Q: What is the target?

A: It is the beta subunit of integration host factor, a bacterial protein that bends DNA. The site spans the end of a helix, nearby strands and their adjoining loops.

Q: The target sequence is: MTLTKYNIVEKISKEFKPRIARTDVLTICQMFLDEVSKALLSGNRVEFRDFGVFRTKLRKPKVGRNPKTNVPLHIPPRLVVVFKPGKNLKAKIAKK

The starting binder, a nanobody, is: QVQLVETGGGLVQAGGSLRLSCAASGRTSSIGFMAWFRQAPGTEREFVALIAYAGKIYYADSVKGRFVISRDNDKNMAYLQMNSLKSEDTAIYYCGAILTDYFRIGSLAERMPYWGQGTQVTVSS

Here is the predicted structure of the unmutated complex.
Amino acid sequence: MTLTKYNIVEKISKEFKPRIARTDVLTICQMFLDEVSKALLSGNRVEFRDFGVFRTKLRKPKVGRNPKTNVPLHIPPRLVVVFKPGKNLKAKIAKK
Amino acid sequence: QVQLVETGGGLVQAGGSLRLSCAASGRTSSIGFMAWFRQAPGTEREFVALIAYAGKIYYADSVKGRFVISRDNDKNMAYLQMNSLKSEDTAIYYCGAILTDYFRIGSLAERMPYWGQGTQVTVSS
Repeated sequence: MTLTKYNIVEKISKEFKPRIARTDVLTICQMFLDEVSKALLSGNRVEFRDFGVFRTKLRKPKVGRNPKTNVPLHIPPRLVVVFKPGKNLKAKIAKK
Repeated sequence: QVQLVETGGGLVQAGGSLRLSCAASGRTSSIGFMAWFRQAPGTEREFVALIAYAGKIYYADSVKGRFVISRDNDKNMAYLQMNSLKSEDTAIYYCGAILTDYFRIGSLAERMPYWGQGTQVTVSS
């Protein structure tokens, strides 16, 4: 099962009812994600202590093969986002 | 809404050097990445170098060690210092940019909504 932003916001909103409306919680969470995206698109590392680090990386161009035709396939360079879990998160996952 | 202008191209002998400049103007609210690509006649545009606003740099293997990319964030400028030029470096050099408020899917080139008109670099033997 896949948790969405909406499902996570619902869980967070329960902790703040009735003081903070669910729509305000959703807005704050979306703004947080937008700021992370802007930072990554500026080439910054985004570090969340005790969770992990996001960064952008350029995937090098490569010549592959089309599996149907066996003709060489040029794979152009792409920007990707990479996540490296922090020590605390790794420890929590390894424990179970 | 962003304009990019390349300058600094010209004719140079093999082994020589040139420095290209790319000036961005218009709505430059936040240029996240600037890049140099090049295109020789009859070929597709080829990646040369990429620099992030935050300073991270990448090079194509064919130019690594010979070319140096840099940028001046305050002036919205990118530069390409080209040393030890070879005849295969002959091409039109294009500057491209990615903004932090643009979302696009695709390769690096496909994600660049803004390109300059290009500047010709010709390396004679």

How do they meet?

A: Numbering runs sequentially along each chain, not by an antibody scheme. The binder's CDR1 and CDR3 reach the target's Leu41 and Leu79, while CDR2 lies against the target's Ser42 to Asn44 and Leu58. CDR3 also meets the target's Lys38, Pro76 and Pro77. All structures and outcomes here are computed, with no experiment behind them.

Q: The starting binder is the current lead. What happens with Tyr102→Val and Leu108→Trp in CDR3?

A: Tyr102 grazes the target's Leu41, while Leu108 rests on the target's Pro77 and Leu79 and shares a backbone hydrogen bond with Pro77. The variant underperforms in silico. Neither new residue keeps a stable contact, and the binder's Thr100 and Ser107 lose the target's Lys38 and Pro76, respectively. The loop may have shifted, perhaps to accommodate tryptophan.

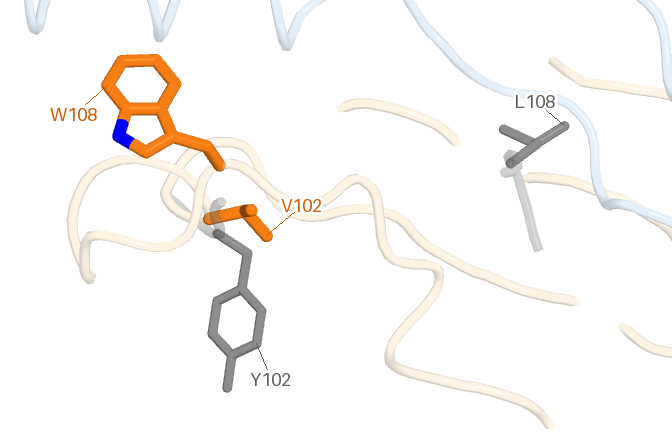
Leu108→Trp and Tyr102→Val, with the old binder overlaid on the new pose; old side chains are gray, new ones orange, and target residues blue, though none is close enough to appear here. Only one of the repeated predictions is pictured each time, with dashes for its possible hydrogen bonds; only those that persist from model to model count as bonds in the text.

Q: What about Phe33→Gly in CDR1, with Tyr102→His?

A: Phe33 sits against the target's Leu41 and Leu79, and Tyr102 brushes Leu41. This pair comes out far behind in the prediction, with no reliable binding arrangement. Removing the ring probably leaves a gap beside those greasy leucines, though the histidine may contribute.

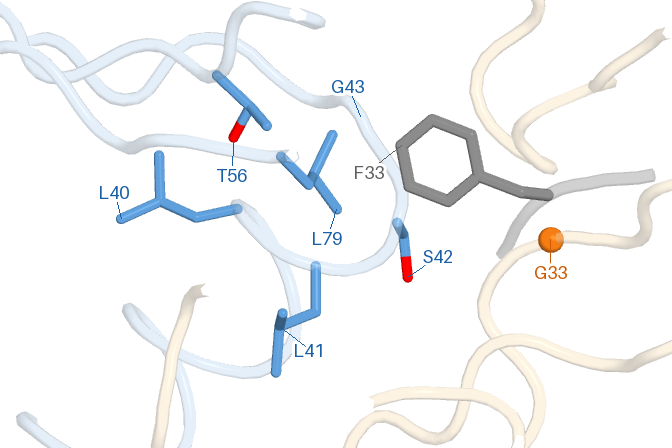
Phe33→Gly among target residues including Leu41, Thr56 and Leu79.

Q: And Ala52→Leu with Tyr53→Asp, both in CDR2?

A: Ala52 lightly touches the target's Ser42 and Gly43, and Tyr53 leans on Ser42. In silico, the variant underperforms badly and cannot be placed with confidence. Leucine may crowd the end of the helix, while aspartate replaces a broad ring with a small charged group.

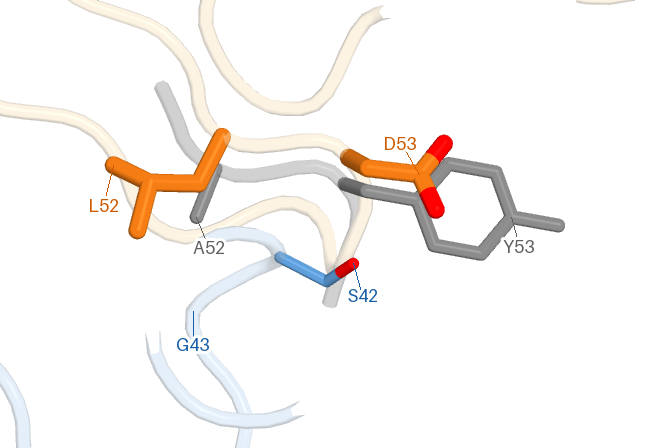
Ala52→Leu and Tyr53→Asp beside the target's Ser42 and Gly43.

Q: How does Leu50→Arg in CDR2 fare with Ser107→Asp in CDR3?

A: Leu50 contacts the target's Leu58, and Ser107 the target's Pro76. The prediction puts this variant far behind, its docking uncertain. Both changes bring charge against nonpolar side chains, which plausibly makes shedding water costly.

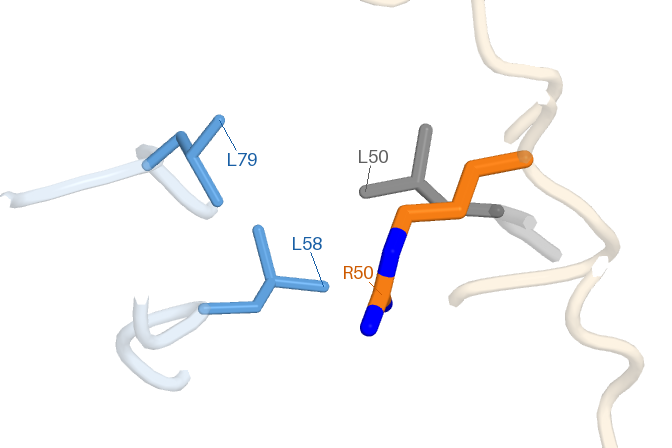
Leu50→Arg with the target's Leu58 and Leu79.

Q: What comes of Tyr58→Gln in CDR2 and Leu99→Ile in CDR3?

A: The binder's Tyr58 lies against the target's Leu58, while Leu99 skims the target's Leu41. Together the changes underperform by a wide margin in silico. No dependable pose emerges. Glutamine may cover leucine less well than an aromatic ring, or isoleucine's branching may disturb CDR3.

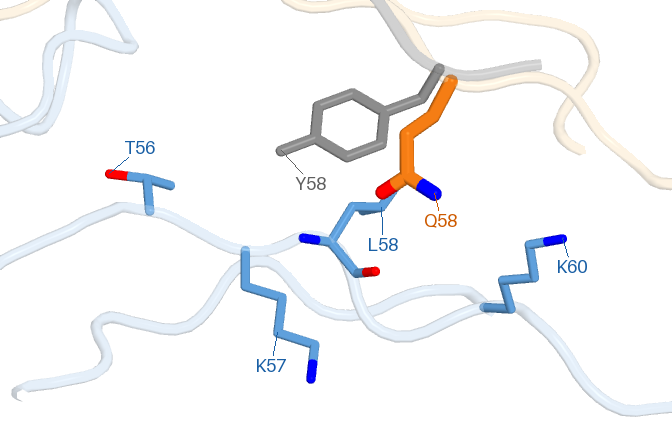
Tyr58→Gln near the target's Thr56, Lys57, Leu58 and Lys60.

Q: Suppose the round pairs Gly32→Ser in CDR1 with Leu108→Thr?

A: Gly32 just reaches the target's Leu41 and Ser42, and Leu108 covers the target's Pro77 and Leu79. The design comes out far behind in the prediction, without a trustworthy fit. Threonine offers less hydrophobic surface, and serine may restrict a backbone that needs glycine's freedom.

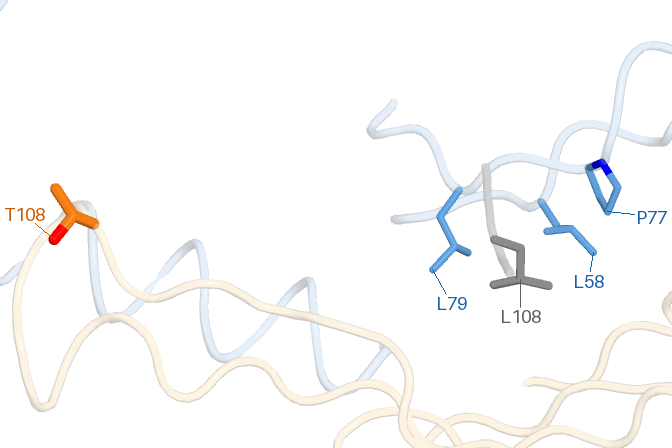
Leu108→Thr, overlaid on the earlier design's pose, with the target's Leu58, Pro77 and Leu79.

Q: What about Ser29→Phe in CDR1 and Arg111→Gln in CDR3?

A: Ser29 has no lasting contact, and Arg111 only grazes the target's Leu41 and Leu79. This variant outperforms the start in silico and becomes the current lead. Gln111 hydrogen-bonds to the backbone of the target's Leu79, while Phe29 makes no regular contact. The binder's Phe33 also gains the target's Gly43, and Leu108 the target's Leu58. A shorter, neutral side chain may allow closer seating, although the phenylalanine could help indirectly.

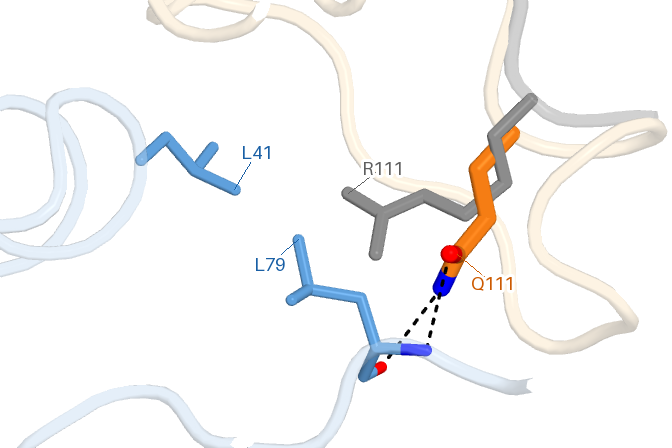
Arg111→Gln beside the target's Leu41 and Leu79.

Q: On that background, what do Ala52→Leu and Leu108→Asn do?

A: Ala52 brushes the target's Ser42 and Gly43. Leu108 now touches the target's Leu58 and Pro77, keeping its backbone bond. The pair falls far behind the current lead in the prediction, and its placement is unreliable. Crowding at position 52 is again possible, and asparagine is a polar partner for a nonpolar patch.

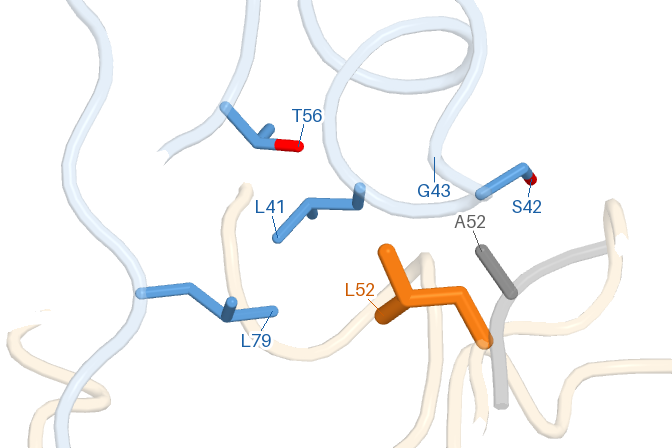
Ala52→Leu near target residues including Leu41, Ser42 and Gly43.

Q: And Gly106→Ser with Gln111→Ala, both in CDR3?

A: Gly106 skims the target's Arg78, and Gln111 bonds to the backbone of the target's Leu79. The result underperforms in silico. Ser106 only brushes Arg78 and Leu79, Ala111 loses the bond, and the recently gained contacts of Phe33 and Leu108 vanish. Since Phe29 is still present, this suggests that glutamine supports the closer fit, though the serine clouds the comparison.

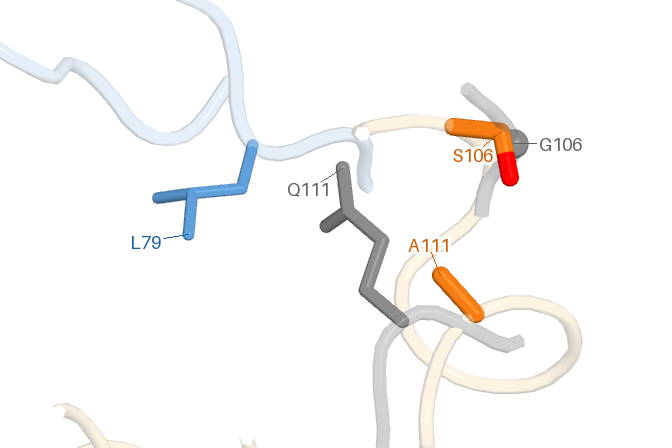
Gly106→Ser and Gln111→Ala with the target's Leu79.

Q: What happens with Phe33→Gly and Ala52→Gly?

A: Phe33 contacts the target's Leu41, Gly43 and Leu79, with Ala52 just touching the target's Ser42 and Gly43. The prediction leaves this variant far behind and finds no convincing complex. Stripping both side chains probably hollows out the interface and loosens the loops.

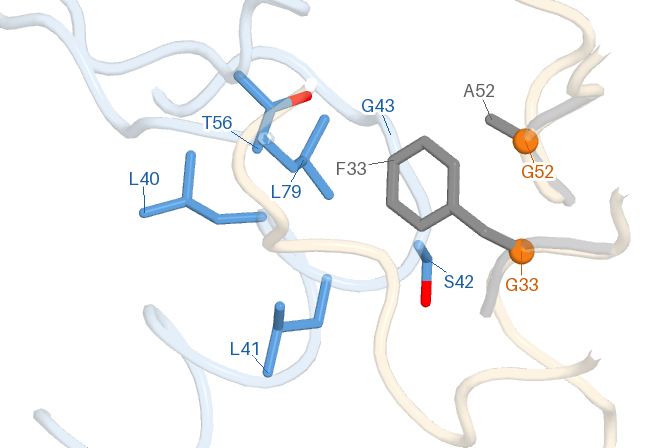
Phe33→Gly and Ala52→Gly, overlaid on the earlier design's pose, near target residues including Leu41, Gly43 and Leu79.

Q: How about Gly32→Met with Phe33→Val?

A: Gly32 grazes the target's Leu41 and Ser42, next to Phe33's contacts with the target's Leu41, Gly43 and Leu79. These changes underperform severely in silico, leaving the pose in doubt. Valine is hydrophobic but may lack the ring's reach, and methionine may not fit in glycine's place.

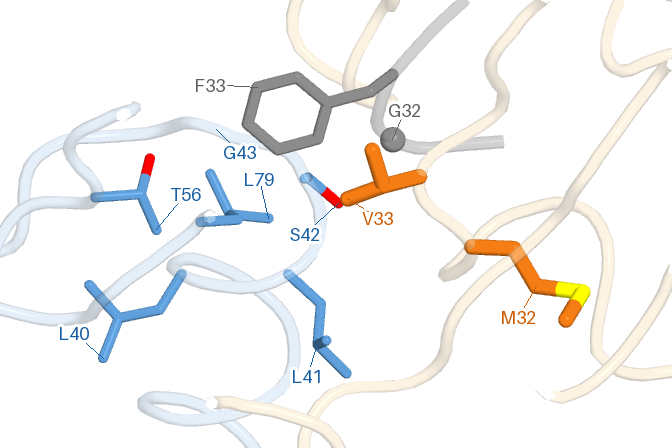
Phe33→Val and Gly32→Met near target residues including Leu41, Ser42 and Leu79.

Q: What do Thr100→Val and Leu108→Pro do in CDR3?

A: Thr100 rests on the target's Lys38, Leu41 and Ser42, while Leu108 meets the target's Leu58 and Pro77. The variant comes out far behind in the prediction. Val100 retains only Leu41, and Pro108 moves to the target's Arg78, losing the backbone bond to Pro77. The binder's Ile105 gains the target's Ser37, but Phe33 loses the target's Gly43 and Ser107 the target's Pro76. Proline has no backbone NH to donate and restricts loop shape, which could explain the rearrangement.

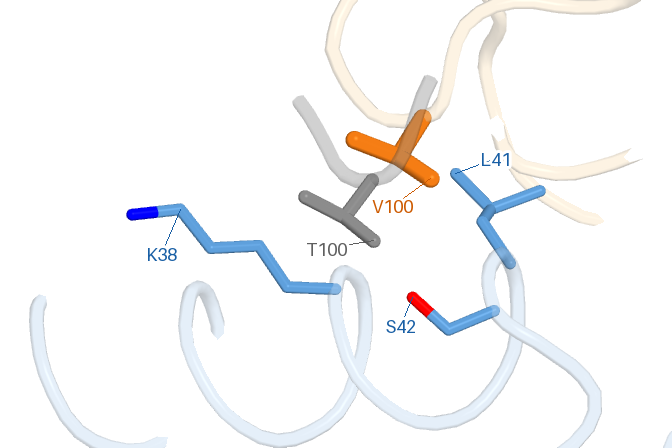
Thr100→Val beside the target's Lys38, Leu41 and Ser42.

Q: And Leu50→Tyr together with Thr100→Leu?

A: Leu50 touches the target's Leu58, and Thr100 the target's helix at Lys38, Leu41 and Ser42. In silico the pair greatly underperforms, with no settled docking. Both replacements are larger and may overfill their spaces.

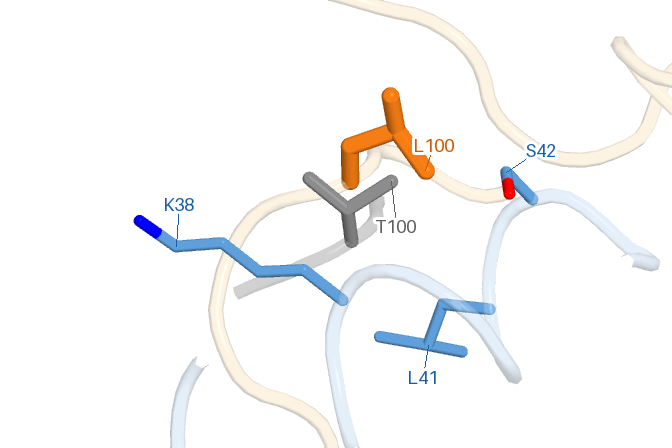
Thr100→Leu against the target's Lys38, Leu41 and Ser42.

Q: What about Gly32→Tyr and Thr100→Ser?

A: Both original residues adjoin the target's Leu41 and Ser42, Gly32 only lightly, and Thr100 also reaches the target's Lys38. This design lands far behind in the prediction, lacking a credible pose. Tyrosine adds considerable bulk, while serine keeps threonine's hydroxyl but loses its methyl, so either could spoil the fit.

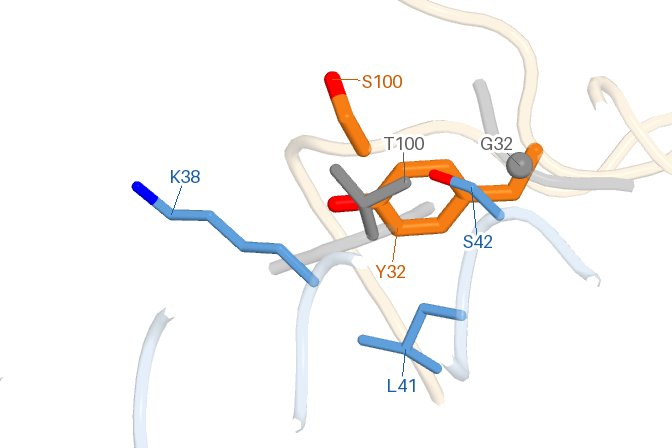
Thr100→Ser and Gly32→Tyr with the target's Lys38, Leu41 and Ser42.

Q: How do Gly32→Thr and Thr100→Gln compare with the current lead?

A: Gly32 skims the same helix end on the target that Thr100 rests against. The variant underperforms heavily in silico and has no assured placement. With valine, leucine and serine also appearing in losing pairs, position 100 may prefer threonine's compact, partly polar shape, but it never changes alone.

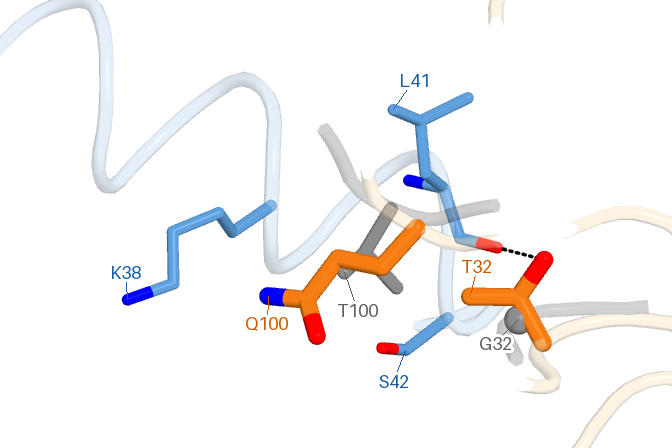
Thr100→Gln and Gly32→Thr near the target's Lys38, Leu41 and Ser42.

Q: What follows from Gly32→Val with Phe103→Val in CDR3?

A: Phe103 lies against the target's Leu41, which Gly32 grazes along with Ser42. In the prediction, the pair comes out far behind, and no clear complex forms. Valine may be too bulky at position 32, too short at 103, or both.

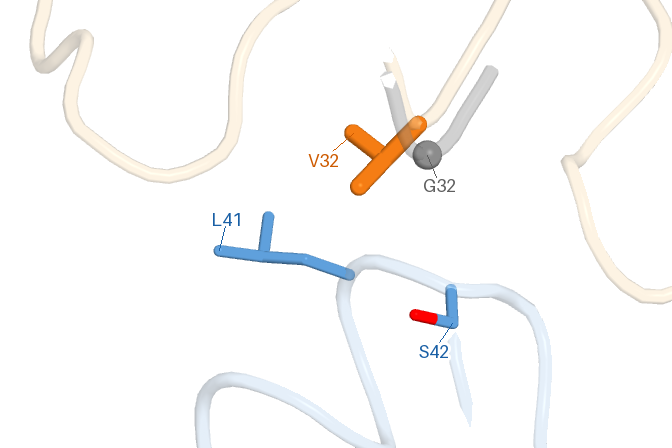
Gly32→Val beside the target's Leu41 and Ser42.

Q: And Phe103→Tyr with Pro113→Asp, both in CDR3?

A: Phe103 contacts the target's Leu41, whereas Pro113 has no persistent partner there. The variant comes out ahead in the prediction and takes over as the current lead. Tyr103 keeps Leu41 and adds a hydrogen bond to the backbone of the target's Leu79, presumably through its hydroxyl. The binder's Phe33 also gains the target's Thr56. The new bond is a likely reason, though Asp113, which makes no stable contact, could influence the loop.

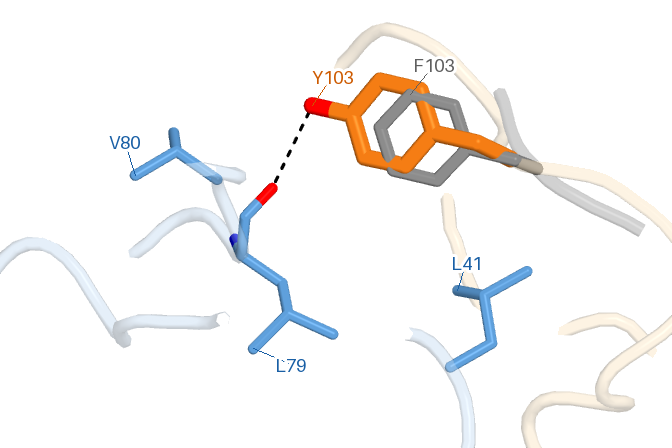
Phe103→Tyr with the target's Leu41, Leu79 and Val80.

Q: What about Gly32→Ala and Tyr53→His?

A: Gly32 brushes the target's Leu41 and Ser42, and Tyr53 leans on Ser42. The design underperforms the current lead by a long way in silico, with no reliable pose. Even a methyl may be unwelcome at position 32, or histidine may cover the serine less well.

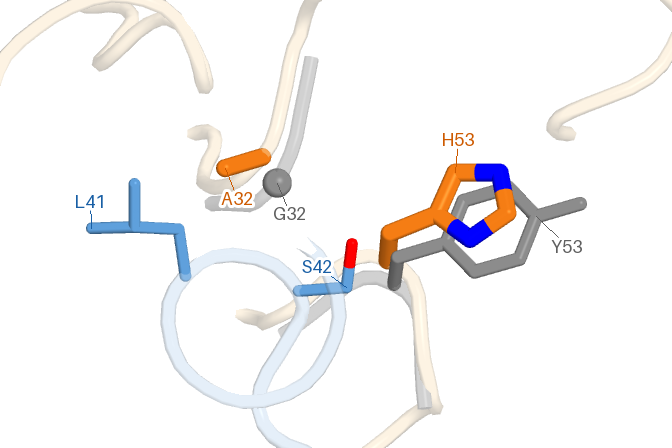
Gly32→Ala and Tyr53→His beside the target's Leu41 and Ser42.

Q: Which design is best overall?

A: The one carrying Ser29→Phe, Phe103→Tyr, Arg111→Gln and Pro113→Asp. It far outperforms the start in silico, although its predicted interface is only moderately confident.

Its sequence is: QVQLVETGGGLVQAGGSLRLSCAASGRTFSIGFMAWFRQAPGTEREFVALIAYAGKIYYADSVKGRFVISRDNDKNMAYLQMNSLKSEDTAIYYCGAILTDYYRIGSLAEQMDYWGQGTQVTVSS

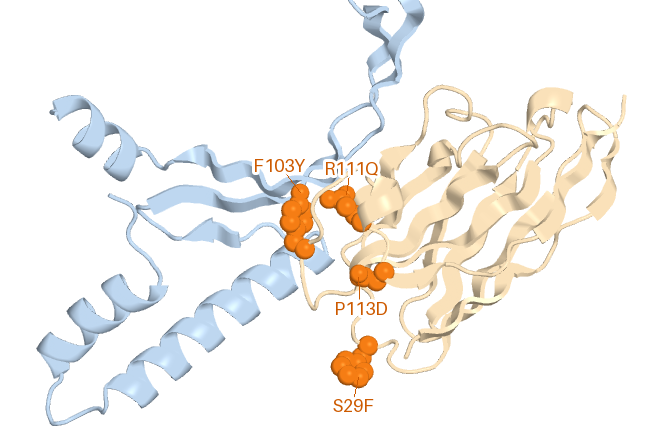
The final complex, with the target pale blue, the binder pale orange, and side chains that differ from the start as orange spheres.

Q: What does this target want from a binder?

A: The predictions favor hydrophobic cover for its leucines, with hydrogen bonds to the nearby backbone. The binder's aromatic Phe33 spans the target's Leu41 and Leu79. Binder residues Phe47, Leu50, Tyr58 and Leu108 surround the target's Leu58, while compact Thr100 meets the target's helix and Tyr53 its Ser42.

For hydrogen bonds, they favor the binder's neutral Tyr103 and Gln111 reaching the backbone of the target's Leu79. The backbones of the binder's Ala54 and Leu108 pair with those of the target's Ser42 and Pro77, respectively.

They disfavor shrinking the binder's contacting rings, putting charge against the nonpolar patch, enlarging Gly32 or Ala52, and replacing Thr100 or Leu108. Because every round pairs its changes, these preferences remain inferences for any single position.